A methionine at the start of a helix offers an exposed hydrophobic side chain amid the serines and charged residues of this site. It belongs to the target, an ArsR/SmtB family transcription factor from Vibrio taketomensis.

Target sequence: MNEQQLAIQADFFKALAHPARLQIIMLLAEGEKCVCEINDALTLDMSVISRHLKQLQDVKVLSSERKGKNVFYKLEMTCVLNFIECSYTKQNPNVCTCGSC

Starting minibinder, 91 residues: SPSLSPSTKKKILMKILQQARDNPEFYNFIHEIMMDVADDDDEDEDDEEMDEKFLEKFQEKIEENLEEFEEMFGKAMGEEKVEEFLRILFS

The predicted pose of the binder on its target:
Amino acid sequence: MNEQQLAIQADFFKALAHPARLQIIMLLAEGEKCVCEINDALTLDMSVISRHLKQLQDVKVLSSERKGKNVFYKLEMTCVLNFIECSYTKQNPNVCTCGSC
Amino acid sequence: SPSLSPSTKKKILMKILQQARDNPEFYNFIHEIMMDVADDDDEDEDDEEMDEKFLEKFQEKIEENLEEFEEMFGKAMGEEKVEEFLRILFS
Repeated sequence: MNEQQLAIQADFFKALAHPARLQIIMLLAEGEKCVCEINDALTLDMSVISRHLKQLQDVKVLSSERKGKNVFYKLEMTCVLNFIECSYTKQNPNVCTCGSC
Repeated sequence: SPSLSPSTKKKILMKILQQARDNPEFYNFIHEIMMDVADDDDEDEDDEEMDEKFLEKFQEKIEENLEEFEEMFGKAMGEEKVEEFLRILFS
């Protein structure tokens, strides 16, 4: 991977590096949402949420589609959920991982 | 007349727009404008500089689409709210 490609990957991780953007990702893991549902779930104003959605869309983590009167957002890069889960599990080692202990 | 700081003006305008969430046509119209004017964070800018840049671009987009904006906003929230919003935006 050359220097330019590494810079592209760094920009991708910068787009993930915000609590609100991680919250949007976790919300969309439940299924696609219209922009109003995303706004209702977060306590941020419309301009801030739109900025976060744009940053995630620019790195192709999510996509949007107009369906009738609404714009729906969908998580495209589902592998980011595995990364988040791995990090969370490592940081919380006292979690029981067995279902029947 | 007293001028509002960019951050205060933005907060007031966003709170007004949030009241329109029950009108999906208007809400999505505003969302698409917000996506068009959105910039990546600049690490060297503070919140006031970011909000000032946002408001300048937002004003320009509203002016470019003023007739449609007034019609949709008036339908969603009533003419008094349209007048209040525009007065604050262009103050």

All structures and binding outcomes here are computed, not measured. Each trial mutates the parent, meaning the best binder so far, and the parent changes only when mutations are explicitly kept.

## Trial 1: D40H

Binder D40 lies in a loop, near the like charge of target D58. Applied to the parent, D40H is predicted to favor binding. The histidine hydrogen-bonds to D58 and rests against it and target Q55, so the gain probably comes from exchanging repulsion for attraction. D40H is kept.

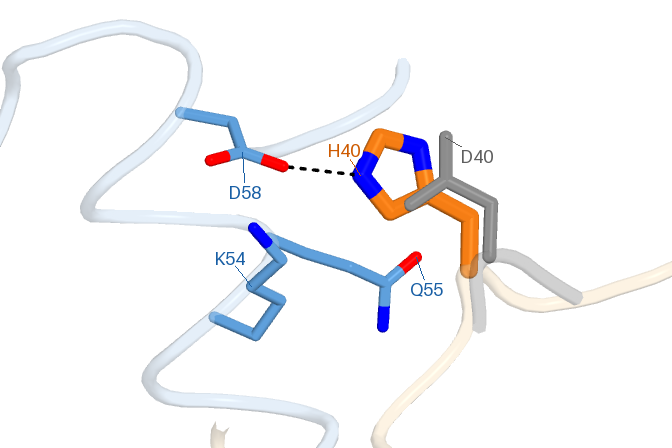
D40H, with the old side chain in gray, the new one in orange, and target K54, Q55 and D58 in blue. These views use one predicted model apiece and draw its polar contacts as dashes; only those that persist from model to model count as bonds in the text.

## Trial 2: K10Y/N28Q/D41E

Binder K10 engages target D45 and S47, N28 touches target V71, and D41 bonds to target R21, R51 and Q55. K10Y/N28Q/D41E gives a much worse predicted binder. Q28 adds a hydrogen bond to the V71 backbone, but Y10 retains only S47 and E41 just grazes Q55. Lost salt bridges are a plausible cause, though no mutation is isolated.

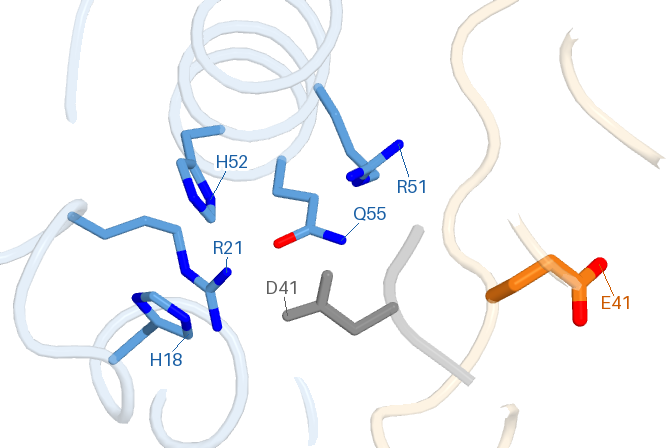
D41E beside target R21, R51 and Q55.

## Trial 3: Y27W/D39Q/F54Y

Y27, in binder helix 2, lies against target V35, C36 and the exposed methionine, M46, and hydrogen-bonds to target N39. Binder D39 hardly reaches the target, while F54 touches target S47. Given Y27W/D39Q/F54Y, the binder is expected to bind far worse. Tryptophan keeps the packing without the hydrogen bond, and Y54 nearly leaves S47. Either loss could matter.

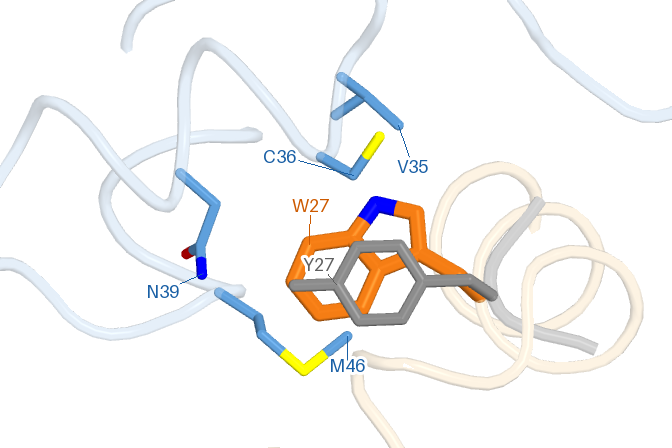
Y27W with target V35, C36, N39 and M46.

## Trial 4: N28S/E43D

Binder N28 rests on target V71, and loop residue E43 has no lasting contact. In the model, N28S/E43D disfavors binding. S28 hydrogen-bonds to the target backbone at K69 and V71, and D43 pairs with target R21. However, binder D41 loses its salt bridges, which may outweigh these gains.

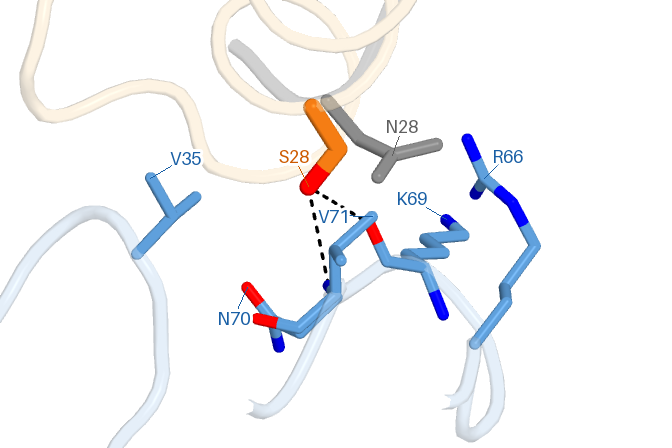
N28S near target K69, N70 and V71.

## Trial 5: H31N

H31, in binder helix 2, contacts target V35 and Y73 and hydrogen-bonds to target S50 and Y73. H31N makes a far worse predicted binder. Asparagine preserves the hydrogen bonds but not the packing against Y73, and binder D41 loses its salt bridges. The ring seems to supply more than polar atoms.

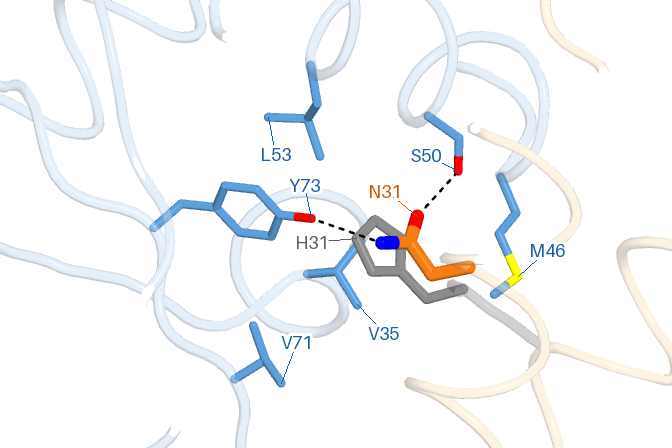
H31N among target V35, S50 and Y73.

## Trial 6: Y27F

Binder Y27 hydrogen-bonds to target N39, and Y27F removes its hydroxyl. With this mutation, the binder is expected to bind worse. The ring still covers the same patch, but the hydrogen bond disappears, as do the salt bridges of binder D41. This suggests that the hydroxyl itself contributes.

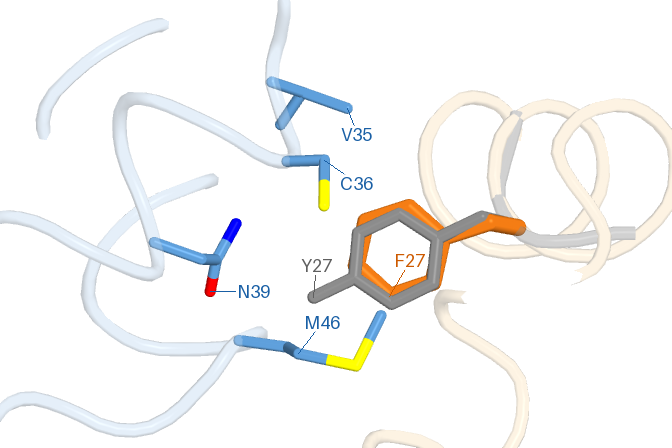
Y27F against target V35, C36, N39 and M46.

## Trial 7: P24D/E25W

Early in binder helix 2, P24 grazes target K69 and N70, and E25 grazes K69. Applied to the parent, P24D/E25W is computed to disfavor binding. Both new residues touch K69, and D24 hydrogen-bonds to N70. The cost may lie elsewhere, since binder D41 loses its salt bridges and binder M50 leaves target R51.

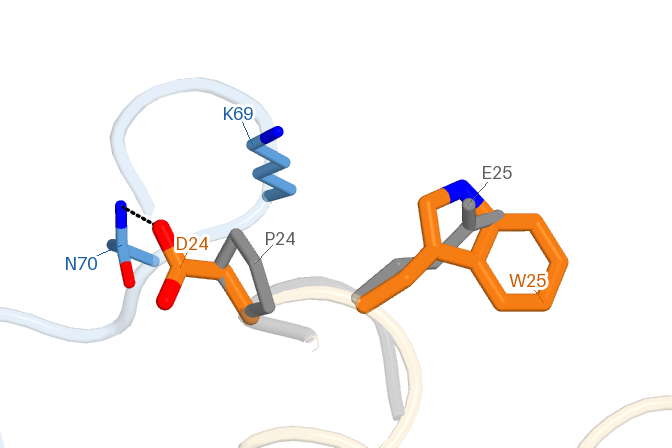
P24D/E25W beside target K69 and N70.

## Trial 8: N28S/M50R/M77G

Binder N28 touches target V71. In helix 3, M50 touches target R51 and M77 has no stable contact. N28S/M50R/M77G yields a better predicted binder and is kept. S28 hydrogen-bonds to the backbone of target K69, G77 makes no lasting contact, and R50 lies against R51 despite their like charges. These contacts do not readily explain the gain, especially as N28S also appeared in trial 4.

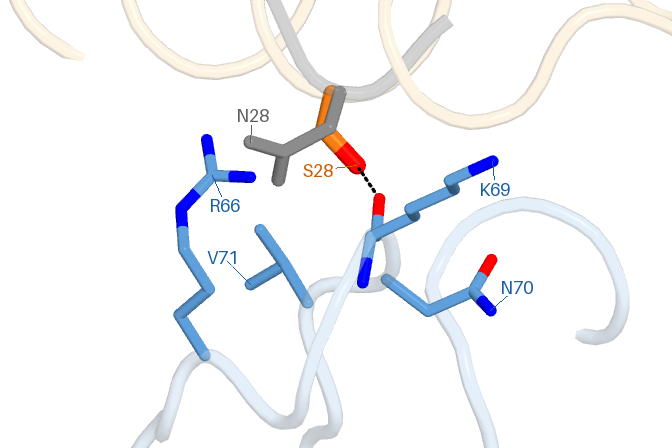
N28S with target R66, K69, N70 and V71.

## Trial 9: R21K/Y27F/E43D

Binder R21 forms a salt bridge with target D40, Y27 bonds to target N39, and E43 has no steady partner. Given R21K/Y27F/E43D, the binder is predicted to bind much worse. K21 scarcely reaches target D40, and F27 loses the hydrogen bond and its contact with target C36. Trial 6 makes Y27F a likely contributor.

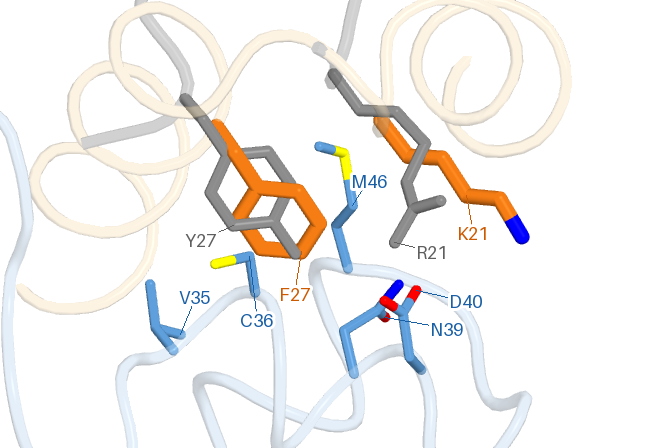
R21K and Y27F near target C36, N39, D40 and M46.

## Trial 10: M14H/Y27W/H31V

M14, in binder helix 1, covers target D45 and S47. Y27 hydrogen-bonds to target N39, and H31 to target S50 and Y73. M14H/Y27W/H31V strongly disfavors modelled binding. H14 gains a hydrogen bond to S47, but W27 and V31 offer only packing. Losing the polar contacts of helix 2 probably contributes.

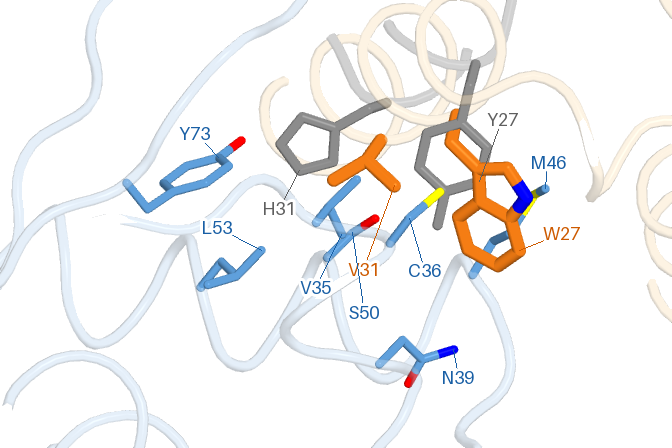
Y27W and H31V with target V35, N39, M46, S50 and Y73.

## Trial 11: R21K

Binder R21, the loop partner of target D40, now changes alone. R21K brings essentially no change in predicted binding. Lysine maintains the salt bridge, so either positive side chain appears adequate, and R21K alone is unlikely to explain trial 9. The parent retains arginine.

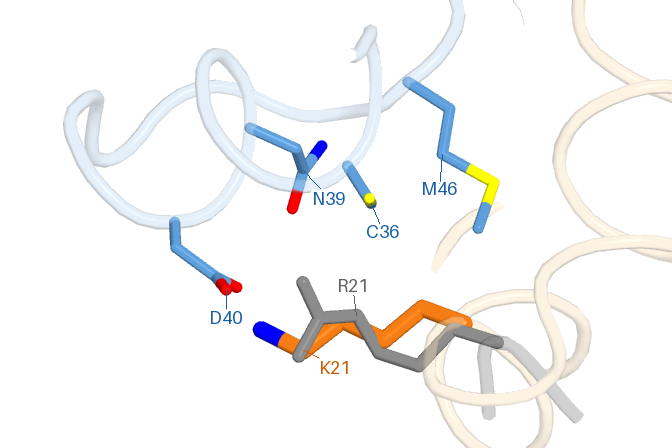
R21K beside target N39 and D40.

## Trial 12: Y27L/R50M/F54S

Binder Y27 covers the patch around target N39, R50 touches target R51, and F54 touches target S47. With Y27L/R50M/F54S, the binder is expected to bind far worse. L27 loses the hydrogen bond and its contact with target V35, M50 and S54 have no stable contacts, and the binder shifts. Smaller side chains may leave the original orientation poorly supported.

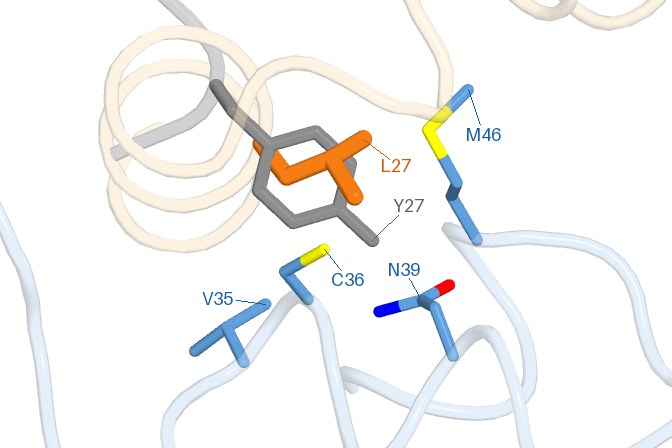
Y27L with target V35, C36, N39 and M46.

## Trial 13: H31N

In the current parent, H31 sits against target V35, V71 and Y73 and bonds to target S50 and Y73. Applied here, H31N is predicted to disfavor binding. The hydrogen bonds survive, but packing shrinks to V35. As in trial 5, the fit of the ring seems to matter.

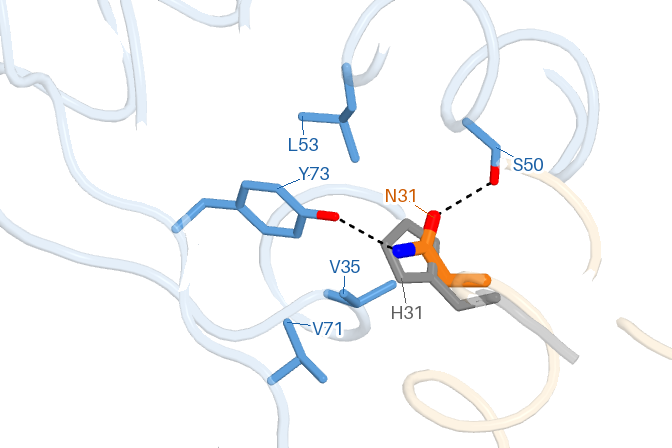
H31N among target V35, S50, V71 and Y73.

## Trial 14: F54H

F54, in binder helix 3, leans on target S47. F54H produces a much worse predicted binder. Histidine leaves S47, binder K10 loses its bonds to target D45 and S47, and binder R21 loses its salt bridge. The hydrophobic ring may help position neighboring parts of the binder.

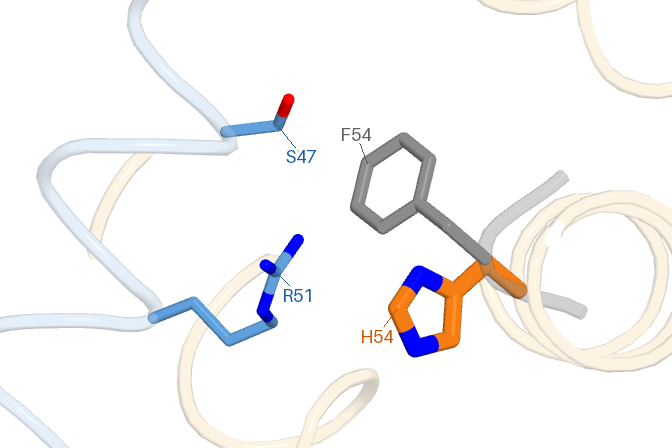
F54H near target S47 and R51.

## Trial 15: Y27F/S28N/M34Q

Along binder helix 2, Y27 bonds to target N39, S28 bonds to the backbone of target K69, and M34 covers target M46 and S47. Given Y27F/S28N/M34Q, the binder is expected to bind far worse. It cannot be placed reliably, so its contacts are unknown. A polar glutamine beside M46 might compound the loss of the tyrosine hydroxyl.

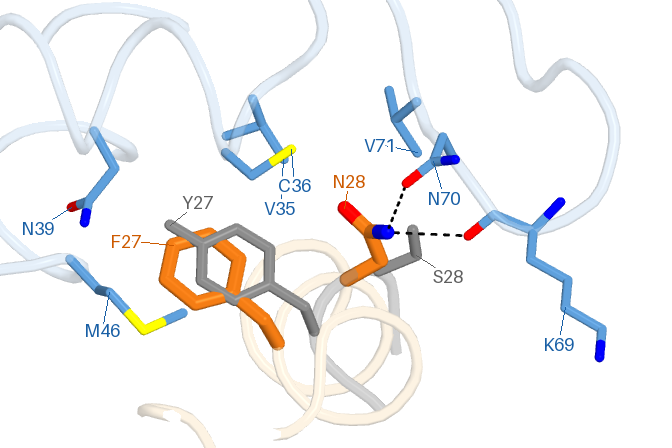
Y27F and S28N with target N39, M46, K69 and V71.

## Trial 16: M35P/D41E

Binder M35 lies against target S50, L53 and K54, while D41 engages target R21, R51 and Q55. M35P/D41E strongly disfavors predicted binding. No trustworthy bound arrangement emerges. Proline may distort helix 2, and the longer glutamate may fit poorly, but their effects cannot be separated.

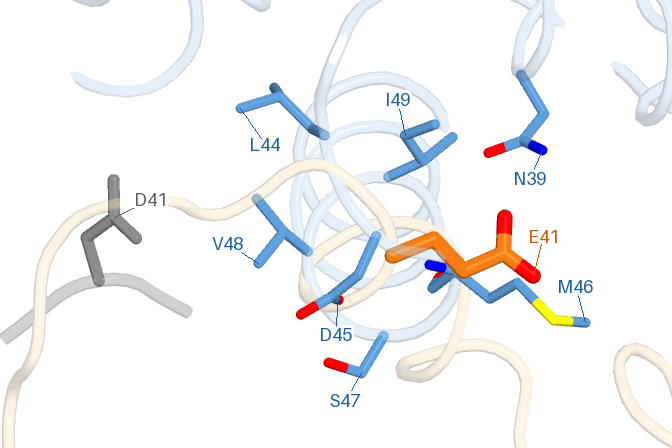
D41E, with the variant laid onto the parent's pose and target D45, M46, S47 and V48 drawn.

## Trial 17: E32N

E32, in binder helix 2, pairs with target R66 and touches target V71. E32N leaves predicted binding about the same. Asparagine hardly reaches either partner, suggesting that this salt bridge adds little, perhaps because water competes for the charges. E32 stays.

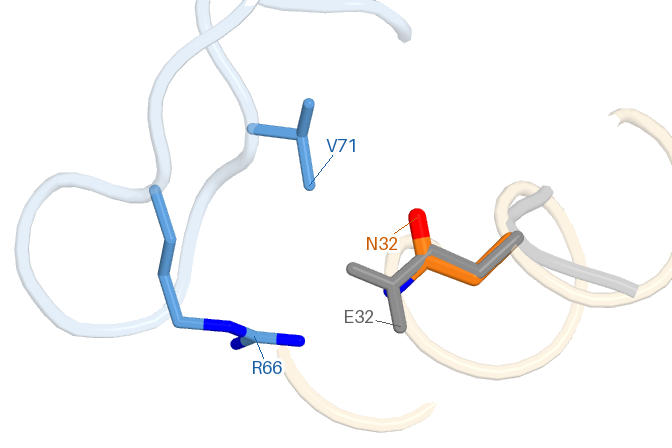
E32N beside target R66 and V71.

## Trial 18: D36E/D39E

D36, in binder helix 2, has no steady contact, and loop residue D39 only brushes target R51 and Q55. With D36E/D39E, the binder is predicted to bind better, and both mutations are kept. E36 still lacks a partner and E39 merely grazes R51, so the contacts do not explain the gain.

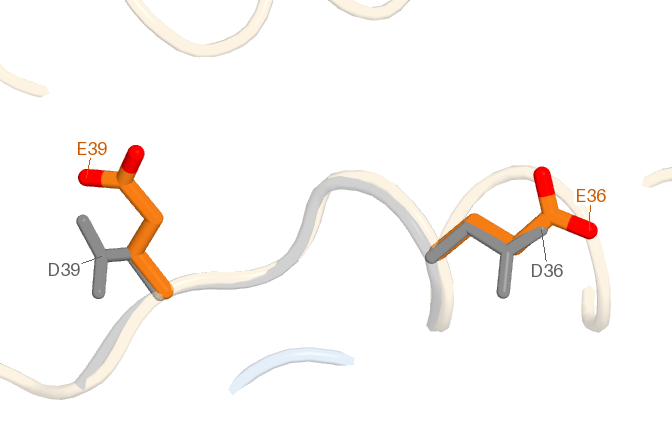
D36E/D39E, with no target residue near enough to draw.

## Trial 19: P24N

Binder P24 rests against target K69. Applied to the parent, P24N is roughly neutral for modelled binding. Asparagine instead touches and hydrogen-bonds to target N70, apparently an even exchange. P24 stays.

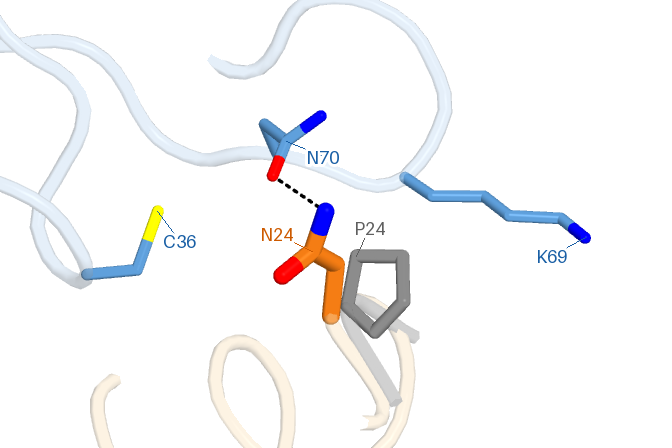
P24N near target C36, K69 and N70.

## What the target wants

The best design comes from trial 18. It carries N28S/D36E/D39E/D40H/M50R/M77G and is predicted to bind far better than the start, with a confidently modelled interface.

Final sequence: SPSLSPSTKKKILMKILQQARDNPEFYSFIHEIMMEVAEHDDEDEDDEERDEKFLEKFQEKIEENLEEFEEMFGKAGGEEKVEEFLRILFS

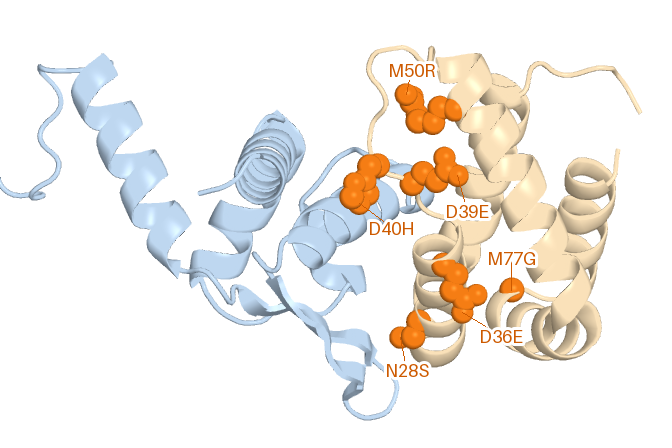
The final complex, with the target in pale blue, the binder in pale orange, and side chains that differ from the start as orange spheres.

The predictions favor a binder helix that combines packing with hydrogen bonding: tyrosine at 27 for target V35, C36, N39 and M46, and histidine at 31 for target S50 and Y73. They also favor phenylalanine at 54, beside target S47. Binder methionines 14, 34 and 35 supply further packing, although none is tested alone.

In the binder's loop, histidine at 40 suits target D58 better than a negative charge does. Aspartate at 41 complements target R21 and R51, and its salt bridges are lost in many poorer variants. Binder position 21 accepts arginine or lysine, and positions 24 and 32 tolerate asparagine.

The predictions argue against removing the hydroxyl at binder position 27, losing the ring at 31, making 54 polar, or gaining peripheral contacts at the expense of established ones.